# Fitting an antibody to cytochrome c oxidase subunit 6b-3

How does an antibody grip a helical surface that mixes hydrophobic side chains with charges of both signs? It must cover the nonpolar parts without stranding polar groups away from water. That is the problem posed by cytochrome c oxidase subunit 6b-3 from flowering plants (Mesangiospermae). Every structure and binding outcome here is a computed prediction, not an experimental measurement.

Target: MEDEIELKTAPADFRFPTTNQTRHCFTRYIEFHRCTTAKGEDANECERFAKYYRALCPGEWVDKWNEQRETGTFPGPL

Starting antibody Fv: VH: EVQLVESGAEVKKPGASVKVSCKASGYSIRDGTITWVRQAPGQGLEWMGWIIAVFEVINYAQRLQGRVTMTTDTSTSTAYMELRSLRSDDTAVYYCARDSFSYGKRYGKALDPWGQGTLVTVSS VL: DIQMTQSPSSLSASVGDRVTITCRASQSVKKALNWYQQKPGKAPKLLISAASTLASGVPSRFSGSGSGTDFTLTISSLQPDDFATYYCQQRYYNDPTFGQGTKLEIK

Modelled complex:
Amino acid sequence: MEDEIELKTAPADFRFPTTNQTRHCFTRYIEFHRCTTAKGEDANECERFAKYYRALCPGEWVDKWNEQRETGTFPGPL
Amino acid sequence: EVQLVESGAEVKKPGASVKVSCKASGYSIRDGTITWVRQAPGQGLEWMGWIIAVFEVINYAQRLQGRVTMTTDTSTSTAYMELRSLRSDDTAVYYCARDSFSYGKRYGKALDPWGQGTLVTVSS
Amino acid sequence: DIQMTQSPSSLSASVGDRVTITCRASQSVKKALNWYQQKPGKAPKLLISAASTLASGVPSRFSGSGSGTDFTLTISSLQPDDFATYYCQQRYYNDPTFGQGTKLEIK
């Protein structure tokens, strides 16, 4: 079963830039990792989320978030 | 085979606008990224911006902000770049390109393929 | 904000020569570095992505290496088809940045 993420944003969340790119990038990144947690790291049904966040996110942001997940400091619902 | 075919060359006067089209075949532009790059005569490559149609996400180069509009029409698999308030230093070949990602590579985002380029000449 | 500086700006070489072109980033771009080849009147063509991965159909005489700030494109035995201008590009930061180009001419 595919996990479904609903990322509800409060108006003017200053921890995340308000740009359309940043919001979509962060959402697709979270969706990917929730999907792989639910279905396995190599699950083919999670690949579409990976394709989207790779298109949306610069490597700099992904590297930072990967590090934060490893250290338990990631600011999102993971 | 993925191909990008651009509209024909244009000659414009200062102050006018130009709209270059980029028709994709062999894939759907809905889920992909189209990037626009220009090259003035004898000069290097200059990134202009990119667009992802499915999310309506656009990133413009800062110094073109306010003069450029990028759009897509997914029903015709065509991307558009419009540059307004043209100046003589906007004379360039305008390329569209698809962002692609190498399988298995963390840092594999690159431009492949490219359109053939559209020469836009701005002169009085 | 990131600058990509290529060296040399131009060079002349003979068929069969080993050619090395360098690209330096003002900040680390990890391995997010691409190389493109452009011939006169033609669109650029992807040669190498992710610092060292050859694009489909690119001859094995082309190779790329480096990470961080210093990158190298090498042509092991120059062929007539290789006379072109070469551009590096970083894709680590949000706005892509190209180097200024290196023109490779026949001697």

Numbering runs sequentially along each chain. Binder residues carry HC (heavy chain) or LC (light chain), and unprefixed residues are the target's.

Initially, HC loop CDR-H2 covers target Gln21, His24, Tyr52, Ala55 and Leu56. CDR-H3 reaches Arg54, Ala55 and Asp63, while LC loop CDR-L3 meets Gln21, Pro58, Gly59, Glu60 and Asp63. Each candidate is compared with the template, the best design so far, and its replacements carry forward only if it becomes the template.

## HC Ile52Asp, LC Tyr92Met

Problem: Do these replacements leave predicted binding unchanged?

Solution: No, predicted binding falls sharply, and no reliable pose emerges. In the template, HC Ile52 rests against Ala55 and Leu56, probably a poor home for a carboxylate. Methionine also lacks the hydroxyl that LC Tyr92 can offer Asp63. Either change could be responsible.

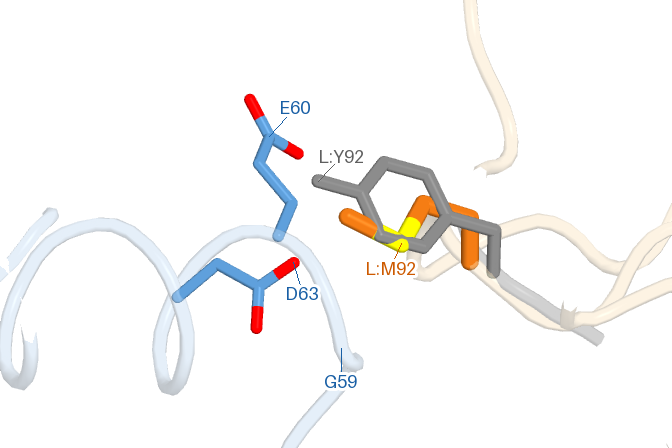
LC Tyr92Met near Gly59, Glu60 and Asp63, with the old side chain gray, the new one orange and target residues blue. Here and below, any dashes link polar atoms that lie close in one sampled model; the description keeps to bonds found in a majority of the models.

## HC Val54Asp, HC Phe55Thr, HC Glu56Ser

Problem: Say what this set does to the modelled interaction.

Solution: It loosens the modelled interaction. HC Phe55 lies against His24, Arg28, Tyr52 and Leu56, whereas threonine finds no lasting contact. The backbone hydrogen bond from HC position 56 to Asn20 disappears, as does HC Val57's contact with Asn20. HC Asp54, like valine, only grazes Tyr52. The loop apparently gives up contacts without compensation.

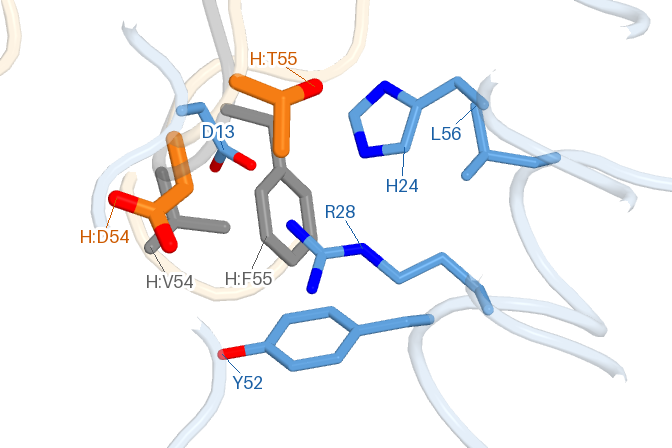
HC Phe55Thr and HC Val54Asp near His24, Arg28, Tyr52 and Leu56.

## HC Ile52Trp, LC Asn94Trp

Problem: Is predicted binding impaired by this pair?

Solution: Yes, it is predicted to be severely impaired, and the pose is uncertain. Tryptophan may be too bulky for HC Ile52's place beside Ala55 and Leu56. It may also fit poorly where the small amide of LC Asn94 hydrogen-bonds to Gln21 and touches Pro58.

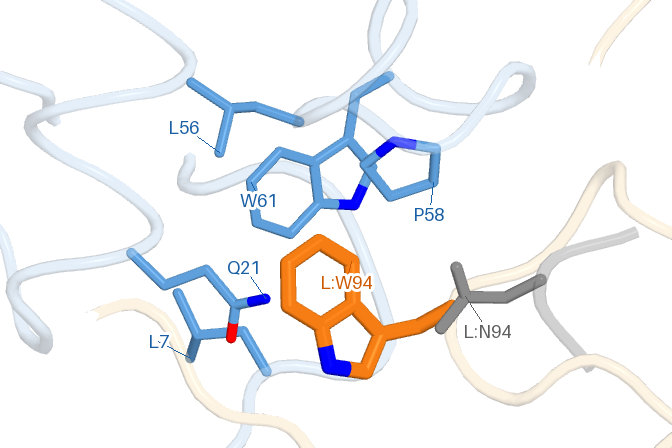
LC Asn94Trp near Gln21, Pro58 and Trp61.

## HC Ile52Leu, HC Lys109Tyr, LC Asn94Leu

Problem: Quick question: do these replacements improve predicted binding?

Solution: No, the candidate is predicted to bind far worse. HC Leu52 keeps Leu56 but loses Ala55. HC Tyr109 lies against Arg54 and Ala55, trading lysine's hydrogen bonds to their backbone for one to Lys51's backbone. LC Leu94 keeps Pro58 but cannot hydrogen-bond to Gln21. Nonpolar contact seems a poor substitute for these polar links.

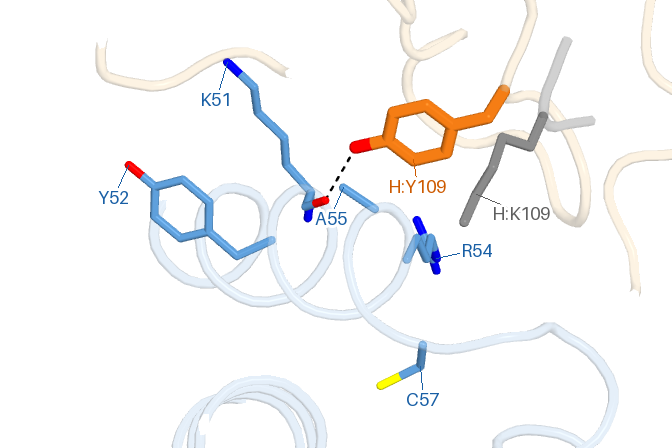
HC Lys109Tyr near Lys51, Arg54 and Ala55.

## HC Phe101Leu, HC Arg106Lys, LC Tyr92Met

Problem: Could you advise whether this combination weakens or strengthens the predicted grip?

Solution: It weakens the predicted grip. HC position 101 moves from Arg54 to Lys51 and Ala55, while HC Lys106 preserves the salt bridge to Asp63. LC Met92 retains the backbone hydrogen bonds to Gly59 and Glu60, which need no particular side chain, but loses Asp63 entirely. That loss plausibly contributes.

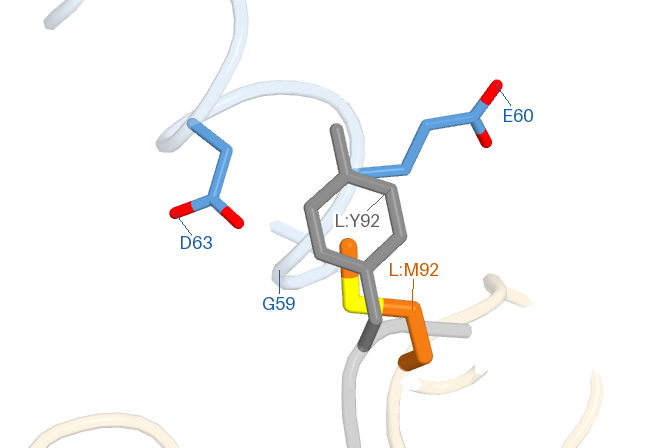
LC Tyr92Met beside Gly59, Glu60 and Asp63.

## HC Phe55Val, HC Arg106Ser, LC Asn94Leu

Problem: Which direction does predicted binding move with these replacements?

Solution: Steeply downward in the prediction, with no dependable pose. Valine offers less surface than HC Phe55, serine cannot form HC Arg106's salt bridge to Asp63, and leucine cannot supply LC Asn94's hydrogen bond to Gln21. Their separate costs are unknown.

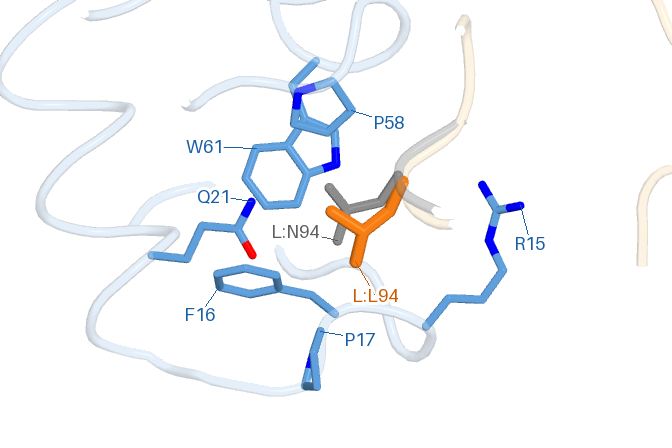
LC Asn94Leu near Gln21, Pro58 and Trp61.

## HC Tyr107Arg, HC Lys109Asn, LC Asn94Arg

Problem: Does this set leave computed binding unchanged?

Solution: No, computed binding drops greatly, and the antibody has no convincing placement. All three original side chains make hydrogen bonds: HC Tyr107 to Asp63, HC Lys109 to the backbone of Arg54 and Ala55, and LC Asn94 to Gln21. The newcomers are polar too, so reach and geometry probably matter.

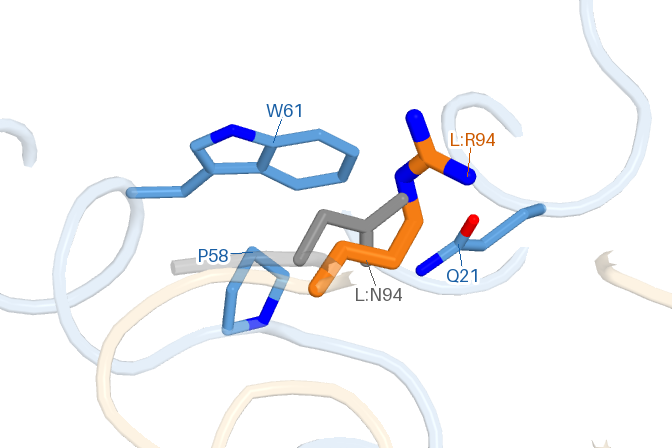
LC Asn94Arg, laid onto the template's pose, near Gln21, Pro58 and Trp61.

## HC Tyr107Asn, LC Tyr92Asn, LC Tyr93Pro

Problem: Say what these replacements do to the predicted interaction.

Solution: They loosen the predicted interaction drastically, leaving the pose unresolved. HC Tyr107 and LC Tyr92 both hydrogen-bond to Asp63, which asparagine may be too short to reach. Proline removes the ring that LC Tyr93 rests on Glu60 and may distort the neighbouring backbone that binds Gly59 and Glu60.

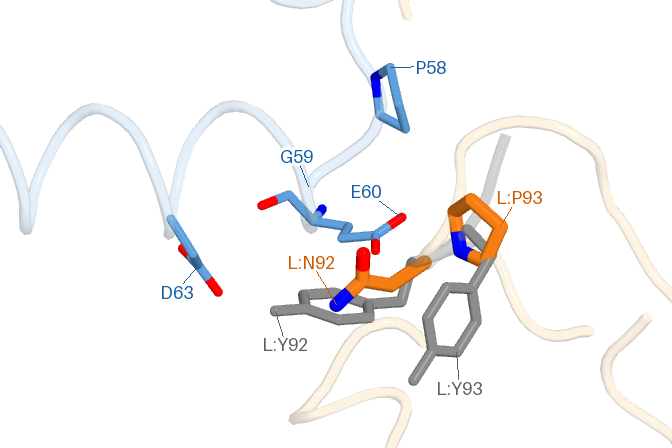
LC Tyr92Asn and LC Tyr93Pro, laid onto the template's pose, near Gly59, Glu60 and Asp63.

## HC Phe55Trp, HC Asn59Ser, LC Asn94Leu

Problem: Is modelled binding impaired by this combination?

Solution: Yes, modelled binding is badly impaired, with no trustworthy pose. Tryptophan may crowd HC Phe55's place beside His24 and Tyr52. HC Asn59 only brushes Gln21, but LC Asn94 hydrogen-bonds to it, so changing both may leave that glutamine without a partner.

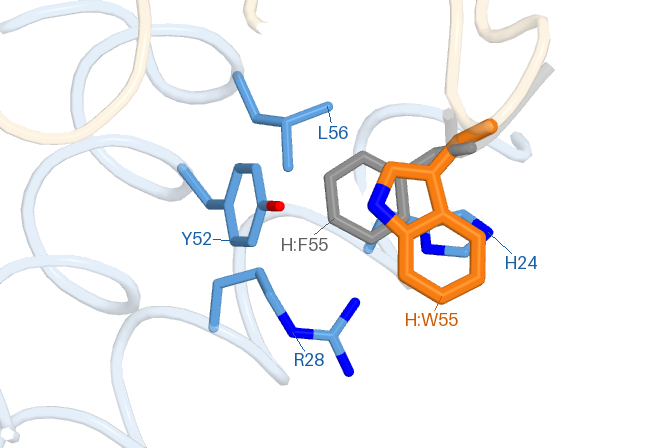
HC Phe55Trp, laid onto the template's pose, near His24, Arg28, Tyr52 and Leu56.

## HC Arg30Leu, HC Thr33Pro

Problem: Briefly, does this pair improve predicted binding?

Solution: Yes, predicted binding goes up, and this candidate becomes the template. In CDR-H1, HC Thr33 hardly reaches Ala55, whereas proline sits against it, and the pose shifts. A compact nonpolar ring plausibly suits alanine's methyl group. HC position 30 has no persistent contact before or after, though an indirect effect remains possible.

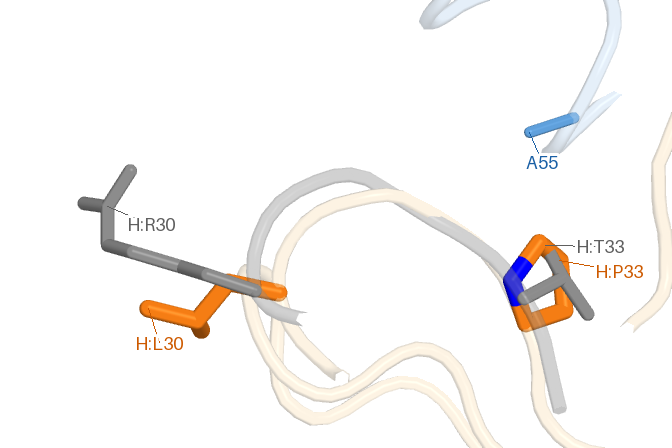
HC Thr33Pro and HC Arg30Leu, shown with Ala55.

## HC Ile52Phe, HC Arg106Pro, LC Arg91Asp

Problem: Could you advise whether these replacements weaken or strengthen the computed grip?

Solution: They strengthen the computed grip and give a new template, again with a shifted pose. HC Phe52 keeps Ala55 and Leu56 and adds Tyr52, so a flat ring may fill this patch better. HC Pro106 gives up the Asp63 salt bridge, and LC Asp91 loses a faint contact with Gly59. HC Lys109 settles against Ala55 but loses its hydrogen bond to Arg54's backbone. The salt bridge appears dispensable here, though no single replacement can claim the gain.

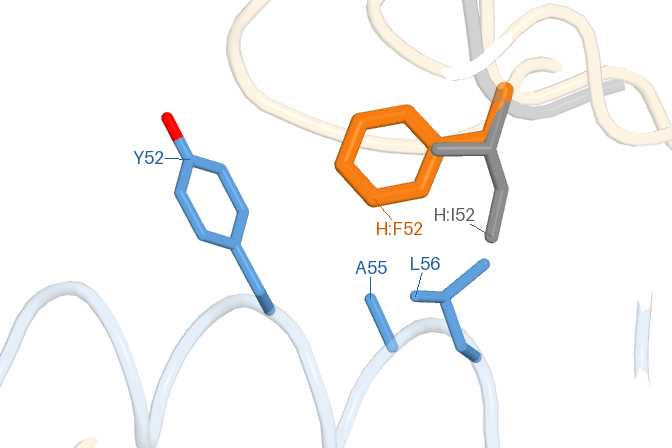
HC Ile52Phe near Tyr52, Ala55 and Leu56, with the old binder laid onto the new pose.

## HC Leu30Glu, HC Asp31Asn, HC Pro33Phe

Problem: Which direction does modelled binding move with this set?

Solution: Far downward in the model. In this template HC Asp31 forms a salt bridge with Lys51, and neutral asparagine holds no contact. HC Phe33 still touches Ala55, and HC position 30 stays out of contact. The lost charge pair is a likely cost, and phenylalanine's bulk may be another.

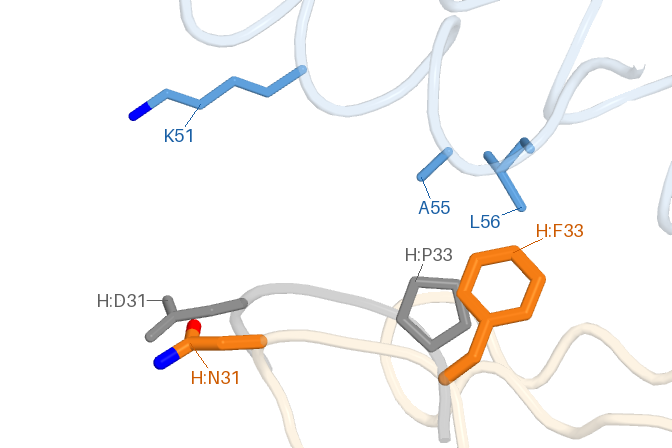
HC Pro33Phe and HC Asp31Asn near Lys51, Ala55 and Leu56.

## HC Pro33Phe, HC Lys109Ile

Problem: Does this pair leave predicted binding unchanged?

Solution: No, predicted binding plunges, and no credible pose remains. Both original residues touch Ala55. Phenylalanine may overfill proline's space, and isoleucine lacks the amino group with which HC Lys109 hydrogen-bonds to Ala55's backbone.

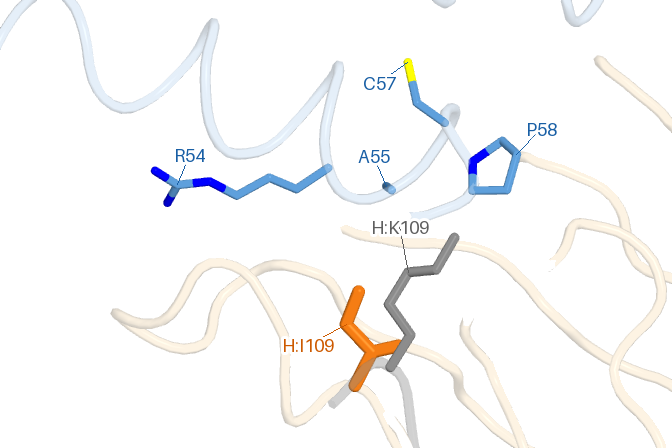
HC Lys109Ile, laid onto the template's pose, near Arg54 and Ala55.

## HC Phe52Ser, HC Val54Lys, LC Tyr92Lys

Problem: Say what this combination does to the computed interaction.

Solution: It greatly loosens the computed interaction, and the pose is indeterminate. Serine is probably too small to cover Tyr52, Ala55 and Leu56 as HC Phe52 does. HC Val54 only skims Tyr52. Lysine might seem suited to Glu60 and Asp63, but it sacrifices the ring that LC Tyr92 lays against them.

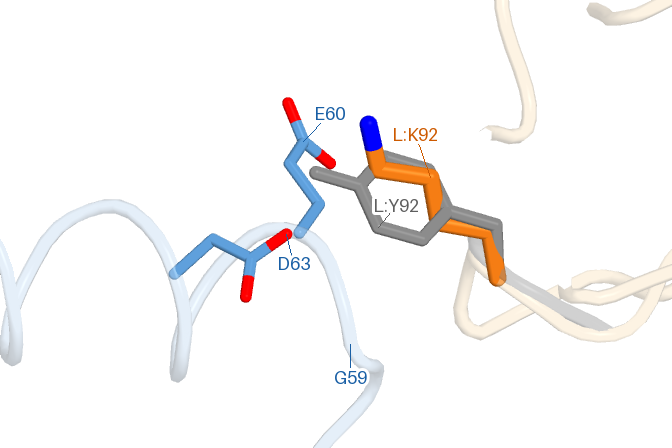
LC Tyr92Lys, laid onto the template's pose, near Gly59, Glu60 and Asp63.

## HC Trp50Tyr, HC Glu56Arg, LC Asn94Leu

Problem: Is predicted binding impaired by these replacements?

Solution: Yes, it is predicted to be heavily impaired. HC Trp50 presses on Gln21 and Leu56, which the smaller tyrosine only grazes. LC Leu94 keeps Pro58 but loses Trp61 and the Gln21 hydrogen bond, and HC Lys109 loses its bond to Ala55's backbone. HC Arg56 keeps the backbone hydrogen bond to Asn20 and HC Phe55 gains one, apparently too little compensation.

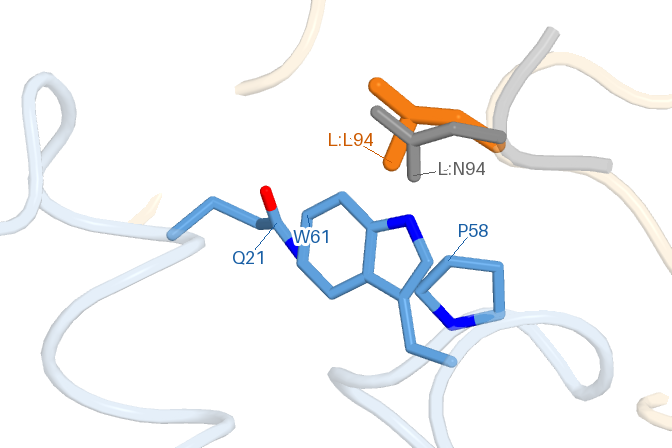
LC Asn94Leu beside Gln21, Pro58 and Trp61.

## HC Phe55Asn, HC Gly104Ser, HC Gly108Val

Problem: In short, does this set improve modelled binding?

Solution: Yes, modelled binding rises, making this candidate the template. HC Asn55 keeps His24, gives up Arg28, Tyr52 and Leu56, and gains a backbone hydrogen bond to Asn20. HC Ser104 adds a backbone hydrogen bond to Arg54, while HC Val108, like glycine, makes no lasting contact. Elsewhere, HC Val54 gains packing with Tyr52 and HC Phe101 with Ala55, as HC Val57 loses it with Asn20 and HC Lys109 with Ala55. Replacing flexible glycines may steady CDR-H3, and HC Phe52 may make a second nearby ring unnecessary.

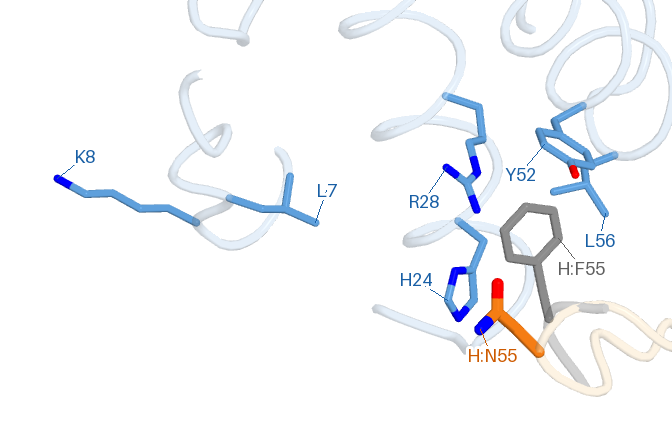
HC Phe55Asn near His24, Arg28, Tyr52 and Leu56.

## HC Tyr103Ile, LC Tyr92Val, LC Tyr93Leu

Problem: Could you advise whether this combination weakens or strengthens the predicted grip?

Solution: It weakens the predicted grip enormously, and no firm pose emerges. HC Tyr103 lies against Glu47 and Lys51, LC Tyr92 against Gly59, Glu60 and Asp63, and LC Tyr93 against Glu60. Purely aliphatic side chains probably suit these charged surroundings less well than hydroxyl-bearing rings.

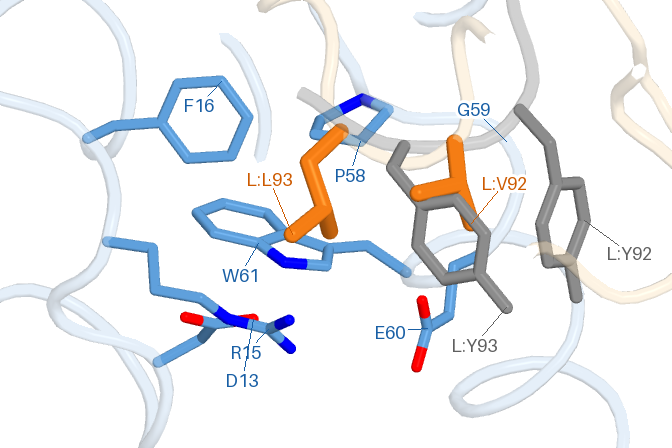
LC Tyr92Val and LC Tyr93Leu near Pro58, Gly59 and Glu60.

## HC Pro33Ile, HC Phe52Tyr

Problem: Which direction does computed binding move with this pair?

Solution: Sharply downward in the computation. HC Ile33 still meets Ala55, and HC Tyr52 still meets target Tyr52 and Leu56, so these contacts do not explain the drop. However, HC Val54 loses target Tyr52, and both HC Phe101 and HC Ser104 lose Arg54. The added bulk or hydroxyl may nudge neighbouring residues out of place.

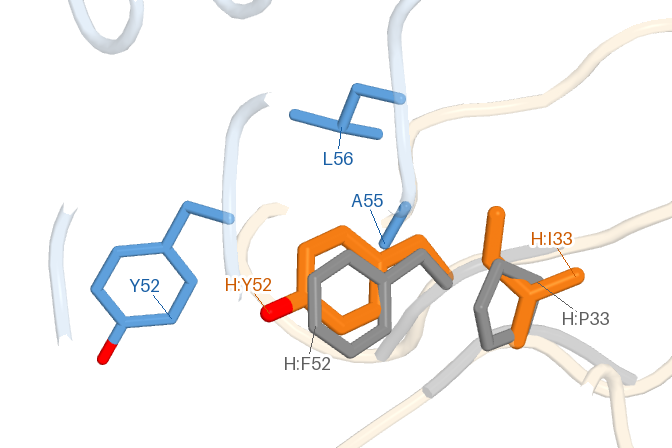
HC Phe52Tyr and HC Pro33Ile near target Tyr52, Ala55 and Leu56.

## The resulting design

The best design carries HC Arg30Leu, HC Thr33Pro, HC Ile52Phe, HC Phe55Asn, HC Gly104Ser, HC Arg106Pro, HC Gly108Val and LC Arg91Asp. It is predicted to bind far better than the start, with a confidently modelled interface.

Sequence: VH: EVQLVESGAEVKKPGASVKVSCKASGYSILDGPITWVRQAPGQGLEWMGWIFAVNEVINYAQRLQGRVTMTTDTSTSTAYMELRSLRSDDTAVYYCARDSFSYSKPYVKALDPWGQGTLVTVSS VL: DIQMTQSPSSLSASVGDRVTITCRASQSVKKALNWYQQKPGKAPKLLISAASTLASGVPSRFSGSGSGTDFTLTISSLQPDDFATYYCQQDYYNDPTFGQGTKLEIK

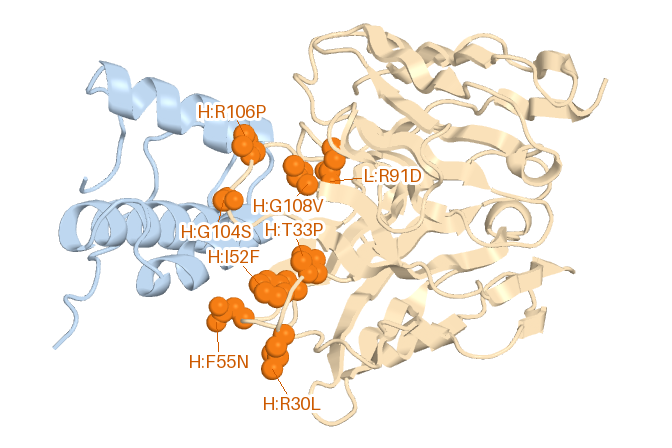
The whole final complex, with the target pale blue, the binder pale orange and side chains that differ from the start as orange spheres.

## What this target wants

Because the replacements come in groups, each preference is an inference.

Over target Tyr52, Ala55 and Leu56, the predictions favor closely fitted nonpolar side chains: HC Pro33, HC Trp50, HC Phe52, HC Val54, HC Val57 and HC Phe101. HC position 55 need not be aromatic in the best design.

Around that patch, they favor precise polar partners. HC Asp31 pairs with Lys51, HC Lys109 hydrogen-bonds to Ala55's backbone, and LC Asn94 to Gln21. The backbones of HC Asn55 and HC Ser104 engage Asn20 and Arg54. Tyrosines suit the charged margins, with HC Tyr103 at Glu47 and Lys51, LC Tyr93 at Glu60, and HC Tyr107 and LC Tyr92 at Asp63, which also forms a salt bridge with LC Lys30.

The predictions argue against enlarging HC Pro33, making HC position 52 polar or oversized, and neutralizing HC Asp31. They also discourage replacing HC Lys109, LC Asn94 or these tyrosines, since every candidate that does so is predicted to bind worse.